# Substitutions in a minibinder against Mucilaginibacter shikimate kinase

The target is shikimate kinase from Mucilaginibacter, possibly one domain of the protein.

Target sequence: MKIFIIGFMGCGKTTWGRKLANHLGFEFMDLDHVFEAKAGMPITEYFTANGQDAFREMESSILKETDYPENVVVSTGGGLPCFFDNMTWMNANGQSLYIKLSPKTLAERLDKGKTTRPLF

Starting minibinder: SVSEDVIILAQMFDTAYESYRNKGNLQGLFVAMKLADFIKYVFKDAVKNTPDYSEDEIREYFKSLLKDLRDSGEISDDVYNILVDLLDQ

The predicted pose of the binder on its target:
Amino acid sequence: MKIFIIGFMGCGKTTWGRKLANHLGFEFMDLDHVFEAKAGMPITEYFTANGQDAFREMESSILKETDYPENVVVSTGGGLPCFFDNMTWMNANGQSLYIKLSPKTLAERLDKGKTTRPLF
Amino acid sequence: SVSEDVIILAQMFDTAYESYRNKGNLQGLFVAMKLADFIKYVFKDAVKNTPDYSEDEIREYFKSLLKDLRDSGEISDDVYNILVDLLDQ
């Protein structure tokens, strides 16, 4: 079974992906890490040298061509669902889980709720 | 934080449960059930690790977070009712 974590950059996809994988006894993969290992360089350097189109094509290939473990939680890049048929592919090949709040919106919600118990 | 944990887990539950409800996706139901177990774990852990609050106070706080998510449209009414019932078990 493949579980794909989708959401804004910095929303906790990697943190929660690891926690969920540990709870299920599943493997954990970060596709940004897989990208960097395959490219032999940081994503920022690859993007600077090759541009967005090349980055997005390689990102999509990594999503679809990676030899996934039988049971895995996969943290996805923040923009990955927006390109090619990546979202359709993930829905056909696994279960997607969305973290719908940006880090900014989450922080604002928690601040507005501070009329009660700050220990949470 | 515990608050962030509840909010994130409820959103992921909503995604998985709606996949089951809308398309009959049994993987979605399986993942939703595991996320429900995780929400119960977070609740029990909060009760254990925050002795200044009663279990009922922590439960009502978690329900208030779920209510806010439903009111903002981030989880469905059905998901809200399921998760509130889960906390009442």
């Amino acid at each position: 079974m493949k579980i794909f974590i989708i959401g804004f950059m910095g929303c906790g996809k990697t943190t929660w992906g690891r926690k969920l994988a540990n709870h299920l006894g599943f493997e954990f993969m970060d596709l940004d890490h897989v990208f960097e290992a395959k490219a032999g360089m940081p994503i920022t350097e690859y993007f600077t040298a090759n541009g967005q189109d090349a980055f997005r094509e390689m990102e999509s290939s990594i999503l679809k061509e990676t030899d996934y473990p039988e049971n895995v939680v996969v943290s996805t890049g923040g923009g990955l669902p927006c390109f090619f048929d990546n979202m359709t592919w993930m829905n056909a090949n696994g279960q997607s889980l969305y973290i719908k709040l940006s880090p900014k919106t989450l922080a604002e919600r928690l601040d507005k709720g501070k009329t009660t118990r700050p220990l949470f | 934080s515990v608050s962030e944990d509840v909010i994130i887990l409820a959103q992921m539950f909503d995604t998985a449960y709606e996949s089951y409800r809308n398309k009959g996706n049994l993987q979605g139901l399986f993942v939703a059930m595991k996320l429900a177990d995780f929400i119960k774990y977070v609740f029990k852990d909060a009760v254990k690790n925050t002795p200044d609050y009663s279990e009922d106070e922590i439960r009502e706080y978690f329900k208030s977070l779920l209510k806010d998510l439903r009111d903002s449209g981030e989880i469905s009414d059905d998901v809200y009712n399921i998760l509130v019932d889960l906390l009442d078990q």

All structures and binding outcomes described here are computed predictions, not measurements.

Mutant 1. L35F alters a leucine in binder helix 2 that rests against target L97. As a result, much predicted affinity is lost, and the starting design remains the current lead. F35 keeps L97 and reaches target L20, but binder M12 loses L97 and binder F30 loses target M1. The ring may be too bulky for this site, displacing its neighbours.

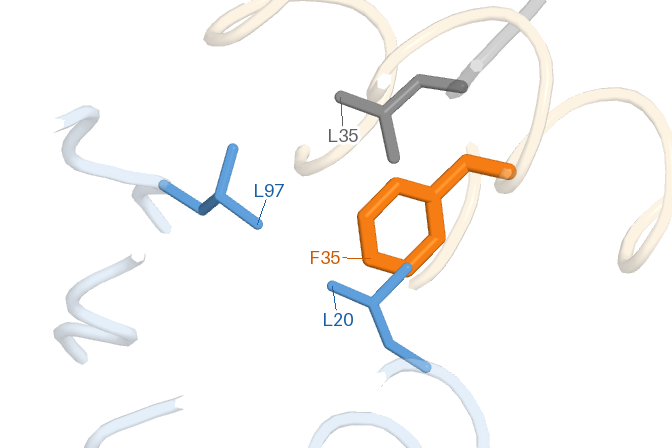
Binder substitution L35F beside target L20 and L97, with the old side chain gray, the new one orange and target residues blue. In every panel, a dashed line is a polar contact in that particular model; the description keeps to bonds found in a majority of the models.

Mutant 2. E57D shortens a glutamate in binder helix 3 that has no lasting contact with the target. The mutant is predicted to be on par with the current lead and is not kept. D57 only grazes target L119, while binder Y53 loses target R117. Keeping the charge at a peripheral position probably changes little.

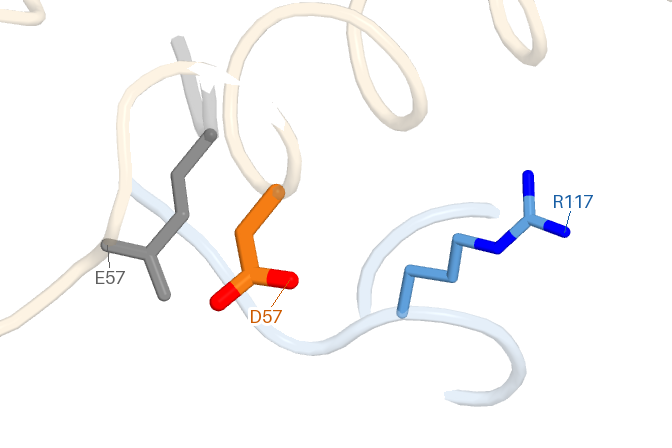
Binder substitution E57D, shown with target R117.

Mutant 3. Q11K replaces a glutamine in binder helix 1 that hydrogen-bonds to the backbone of target K100 and lies against K100 and L101. The substitution sharply lowers predicted affinity and is dropped. K11 merely brushes target Y98 and K100, and the salt bridge from binder D14 to K100 disappears. The lost backbone bond and a positive charge beside the target lysine are both plausible causes.

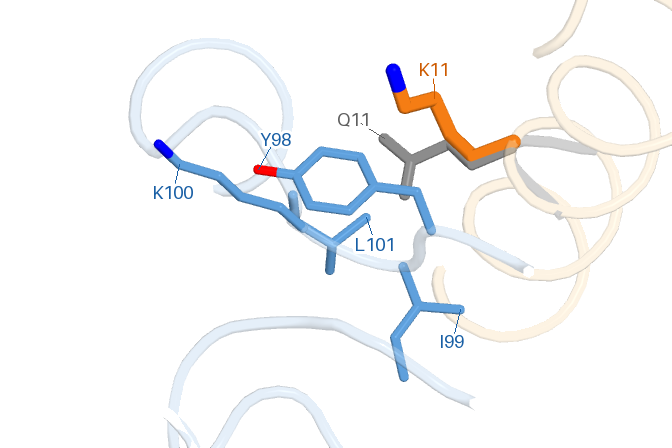
Binder substitution Q11K, shown with target Y98, I99, K100 and L101.

Mutant 4. F38W changes a phenylalanine in binder helix 2 that sits against target W16, K19, L20 and H23. Predicted affinity is gained, and this mutant becomes the current lead. W38 meets the same residues, and binder K34 adds a backbone hydrogen bond to H23. The larger indole probably covers this face of the target helix more fully.

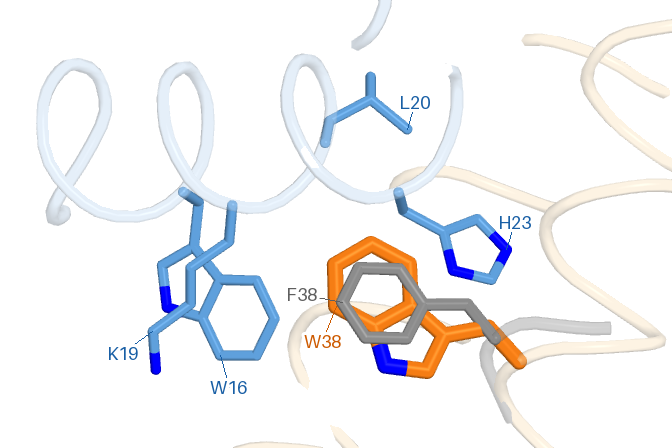
Binder substitution F38W, shown with target W16, K19, L20 and H23.

Mutant 5. T50Y and E74Q alter binder loop residues, with T50 touching target F120 and E74 touching target K100 and L101. The pair is likely on par with the current lead in binding and is not kept. Y50 still meets F120, and Q74 keeps its neighbours while forming a backbone hydrogen bond with K100. The contacts change little, though opposing effects could be cancelling.

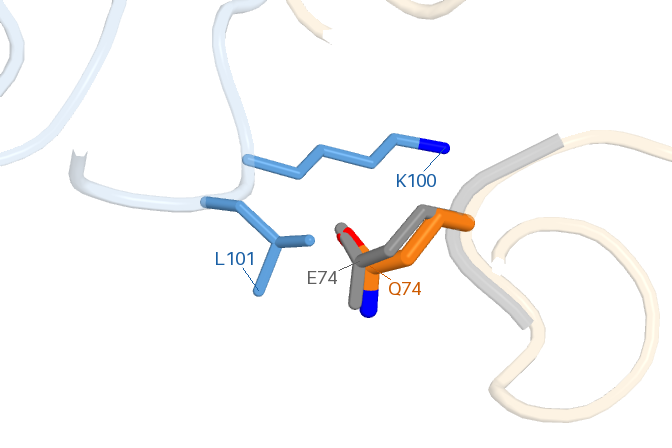
Binder substitution E74Q, shown with target K100 and L101.

Mutant 6. F30N replaces a phenylalanine in binder helix 2 that lies against target M1. It lowers predicted affinity, so F30 stays. N30 hardly reaches M1, and the backbone bond between binder K34 and target H23 is lost. A short polar side chain is probably a poor substitute for a broad hydrophobic ring against methionine.

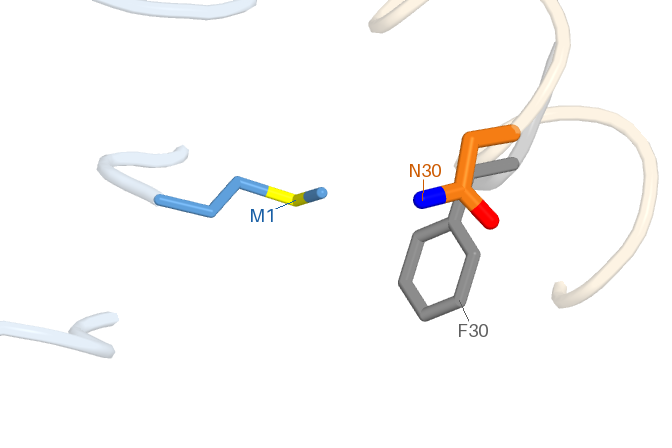
Binder substitution F30N, shown with target M1.

Mutant 7. I7W and T15Y both fall in binder helix 1. I7 touches target L106, while T15 contacts target L97 and Y98 and hydrogen-bonds to the Y98 backbone. Predicted affinity is neither gained nor lost, and the current lead stands. W7 moves to target L101 and S102 and bonds to the K100 backbone. Y15 extends to target S96 but gives up the Y98 bond, and binder E74 gains a salt bridge with K100. These gains and losses may balance.

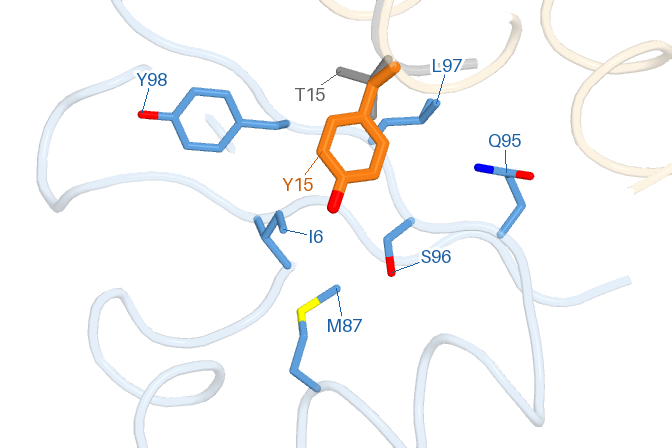
Binder substitution T15Y, shown with target I6, M87, Q95, S96, L97 and Y98.

Mutant 8. Q11Y returns to the binder glutamine that bonds to the target K100 backbone and touches L101. The mutant is expected to bind about as well as the current lead and is not kept. Y11 preserves that bond, lies along target I99, K100 and L101, and hydrogen-bonds to target R109. The site seems to accept an uncharged side chain that still engages the backbone, although the extra contacts bring no evident benefit here.

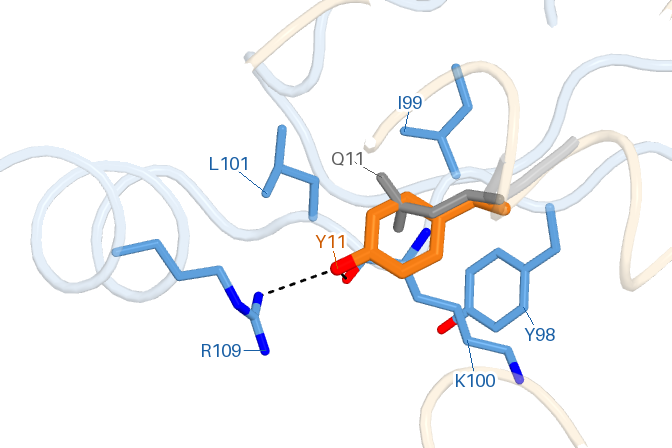
Binder substitution Q11Y, shown with target Y98, I99, K100, L101 and R109.

Mutant 9. D5N and D68N neutralize binder aspartates: D5 in helix 1 touches target W16, and D68 in helix 3 has no persistent partner on the target. Together they leave predicted affinity essentially unchanged, and neither is retained. N5 stays against W16, while N68 and binder L65 pick up target L110. Neither charge appears essential in this design.

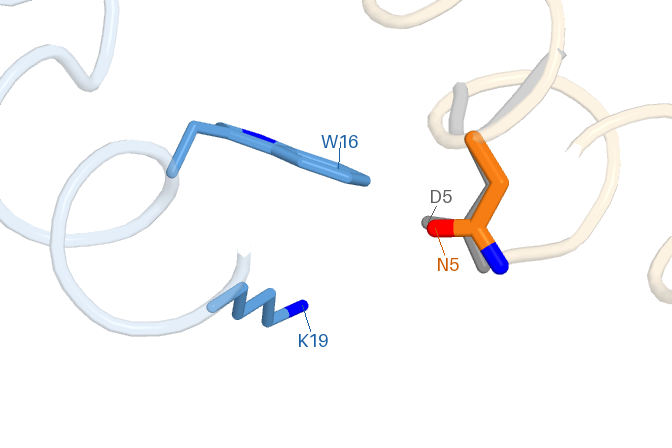
Binder substitution D5N, shown with target W16 and K19.

Mutant 10. F30L and I58Y change the binder residues that meet target M1 and, from helix 3, target F120. Predicted affinity is lost, and the pair is set aside. L30 makes only glancing contact with M1, and Y58 shifts to target L119. Binder T50 also loses F120, and binder K34 loses its bond to target H23. The weakened M1 contact echoes F30N, but either substitution could be responsible.

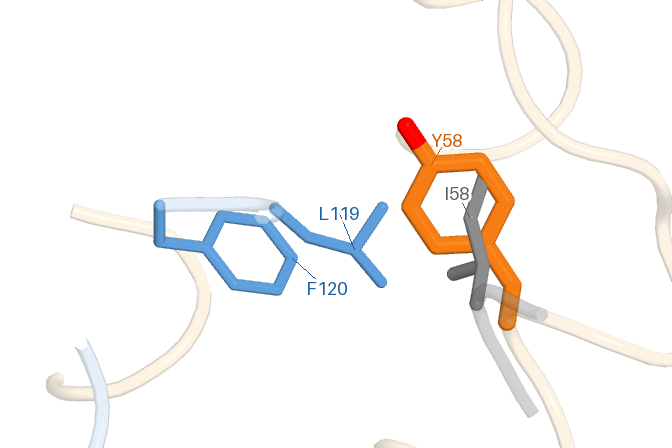
Binder substitution I58Y, shown with target L119 and F120.

Mutant 11. I8A and Q11Y are combined in binder helix 1, where I8 touches target W16 and I99, and Q11 bonds to the target K100 backbone and touches L101. This is likely a better binder than the current lead, and it takes that place. A8 meets W16 and target P103, while Y11 covers I99, K100 and L101 and bonds to the L101 backbone. Binder E4 gains target K104, and binder I7 gains P103 and A107. Since Q11Y alone is neutral, I8A makes the difference in this background, perhaps by letting the helix settle closer. I8A is not tested without the tyrosine.

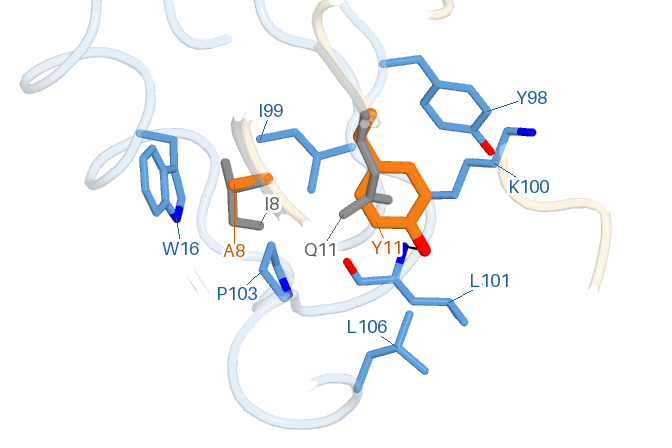
Binder substitutions Q11Y and I8A, shown with target W16, Y98, I99, K100, L101, P103 and L106.

Mutant 12. E74Q, now on its own, neutralizes the binder loop residue that has a backbone hydrogen bond with target K100. It lowers predicted affinity, and E74 is retained. Q74 keeps the bond, but binder Y11 loses its own bond to the target L101 backbone and gains contact with P103. The glutamate may help position Y11, which would fit the neutral result in mutant 5, where that tyrosine is absent and T50Y is also present.

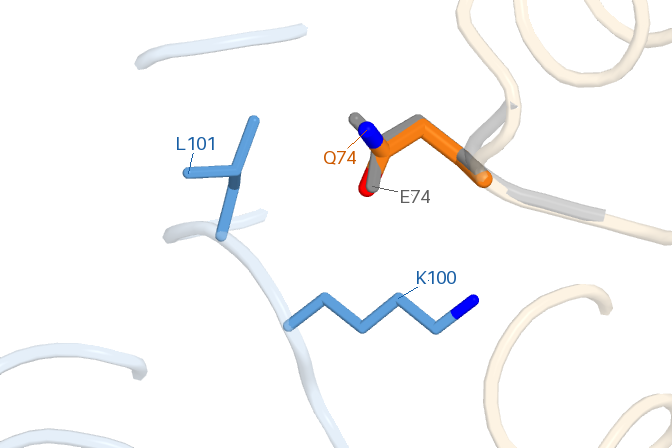
Binder substitution E74Q, shown with target K100 and L101.

Mutant 13. G28S adds a side chain in binder helix 2, where the glycine backbone hydrogen-bonds to target Q95. Predicted affinity is neither gained nor lost, so the current lead is unchanged. S28 bonds to Q95 and binder V31 gains contact with it, but binder N25 loses its bond to the same residue. One polar interaction seems to be traded for another.

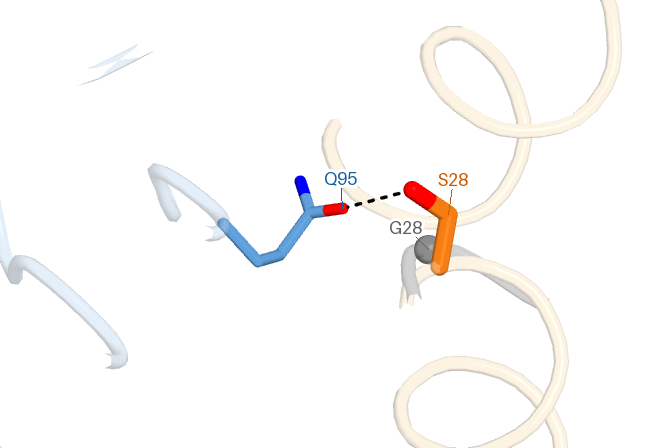
Binder substitution G28S, shown with target Q95.

Mutant 14. V31L lengthens a valine in binder helix 2 that sits against target I3 and L97. The mutant is likely a poorer binder than the current lead and is dropped. L31 keeps I3 and reaches target M1 and Q95 but leaves L97. The compact valine probably fits this hydrophobic strand surface better.

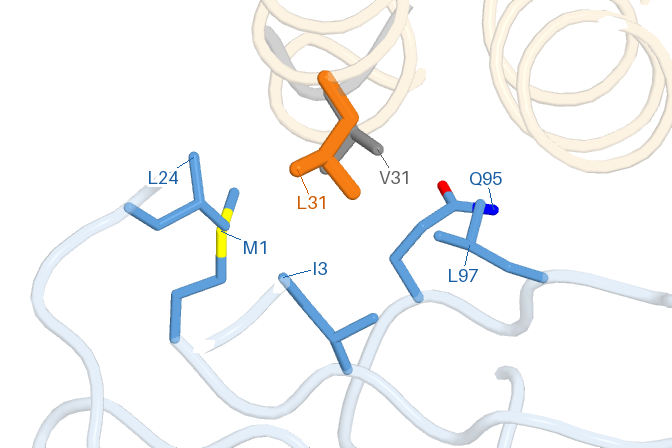
Binder substitution V31L, shown with target M1, I3, L24, Q95 and L97.

Mutant 15. A8F and W38Q alter binder A8, which touches target W16 and P103, and binder W38, which covers target W16, K19, L20 and H23. The pair greatly lowers predicted affinity and is not kept. F8 takes over the tryptophan's former partners, while Q38 retains only H23, with a hydrogen bond. Binder Y11 loses target L101, and binder Y61 and S64 lose bonds to target D111 and K114. Covering the patch from helix 1 may shift the whole binder, though the two effects cannot be separated.

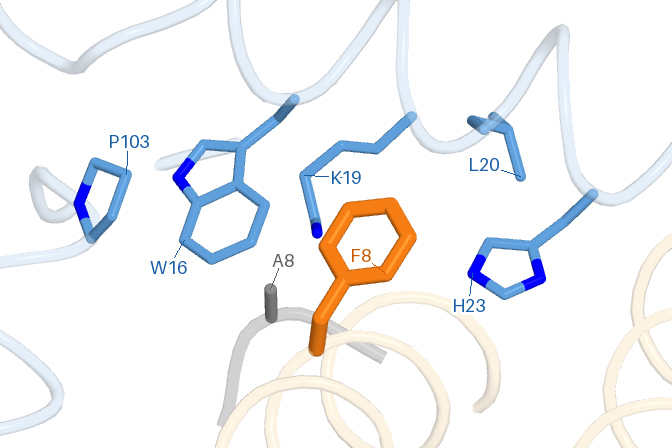
Binder substitution A8F, shown with target W16, K19, L20, H23 and P103.

Mutant 16. T15S and I82A trim two binder side chains. T15 touches target L97 and bonds to the Y98 backbone, while I82 in helix 4 makes no sustained target contact. Predicted affinity is gained, and the mutant becomes the current lead. S15 keeps the threonine's interactions, and A82 stays clear of the target. The contacts do not explain the gain, and neither substitution can be credited alone.

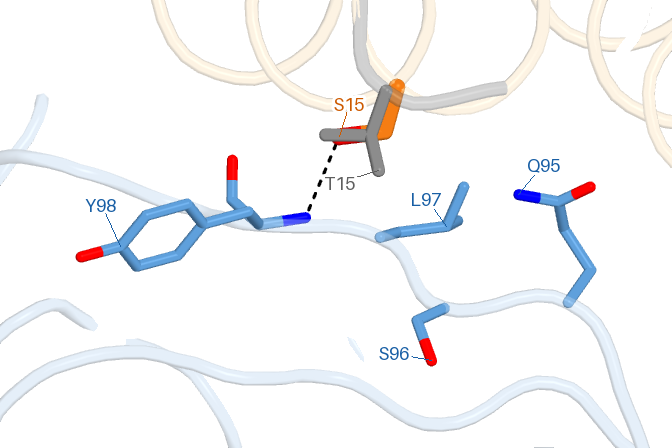
Binder substitution T15S, shown with target Q95, S96, L97 and Y98.

Mutant 17. K34H and L69Y fall in binder helices 2 and 3. K34 touches target L24 and has a backbone bond with H23, while L69 skims target L106 and L110. The mutant is likely a far poorer binder than the current lead and is discarded. H34 keeps the lysine's contacts and Y69 lies against L110, but binder Y11 loses its bond to the target L101 backbone. Crowding by Y69 is possible, although these modest contact changes do not account for so large a drop.

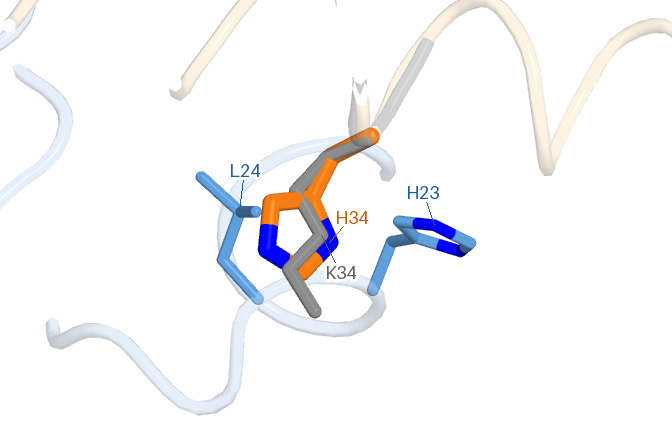
Binder substitution K34H, shown with target H23 and L24.

The best design overall is mutant 16, which carries I8A, Q11Y, T15S, F38W and I82A. It is predicted to bind far better than the starting design, and its interface is modelled with confidence.

Final minibinder: SVSEDVIALAYMFDSAYESYRNKGNLQGLFVAMKLADWIKYVFKDAVKNTPDYSEDEIREYFKSLLKDLRDSGEISDDVYNALVDLLDQ

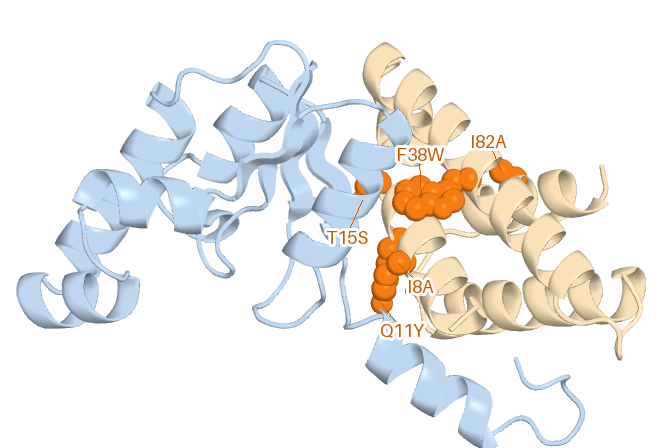
The final complex, with the target pale blue, the binder pale orange and side chains that differ from the start shown as orange spheres.

Against this target, the predictions favor a closely fitted hydrophobic surface on binder helices 1 and 2, supported by hydrogen bonds to the target backbone. The target patch of W16, K19, L20 and H23 is best served by a large aromatic at binder position 38, with tryptophan ahead of phenylalanine. Target M1 favors phenylalanine at binder position 30, whereas the strand surface around target I3 and L97 suits the more compact V31 and L35.

Along target residues 97 to 103, the favored binder arrangement is a small A8 paired with Y11, which bonds to the L101 backbone, a small hydroxyl side chain at position 15 for the Y98 backbone, and glutamate at position 74. Binder S19, N25 and G28 supply hydrogen bonds to target Q95, and binder V2, T50, I58 and Y61 gather around target F120, though these groups are less thoroughly tested.

The predictions argue against lysine at binder position 11, the bulkier L31 and F35, smaller side chains at position 30, and glutamine at position 74 alongside Y11. They also disfavor the pairs A8F with W38Q and K34H with L69Y. Added contacts alone are no guide here, since several larger side chains reach more of the target without improving predicted affinity.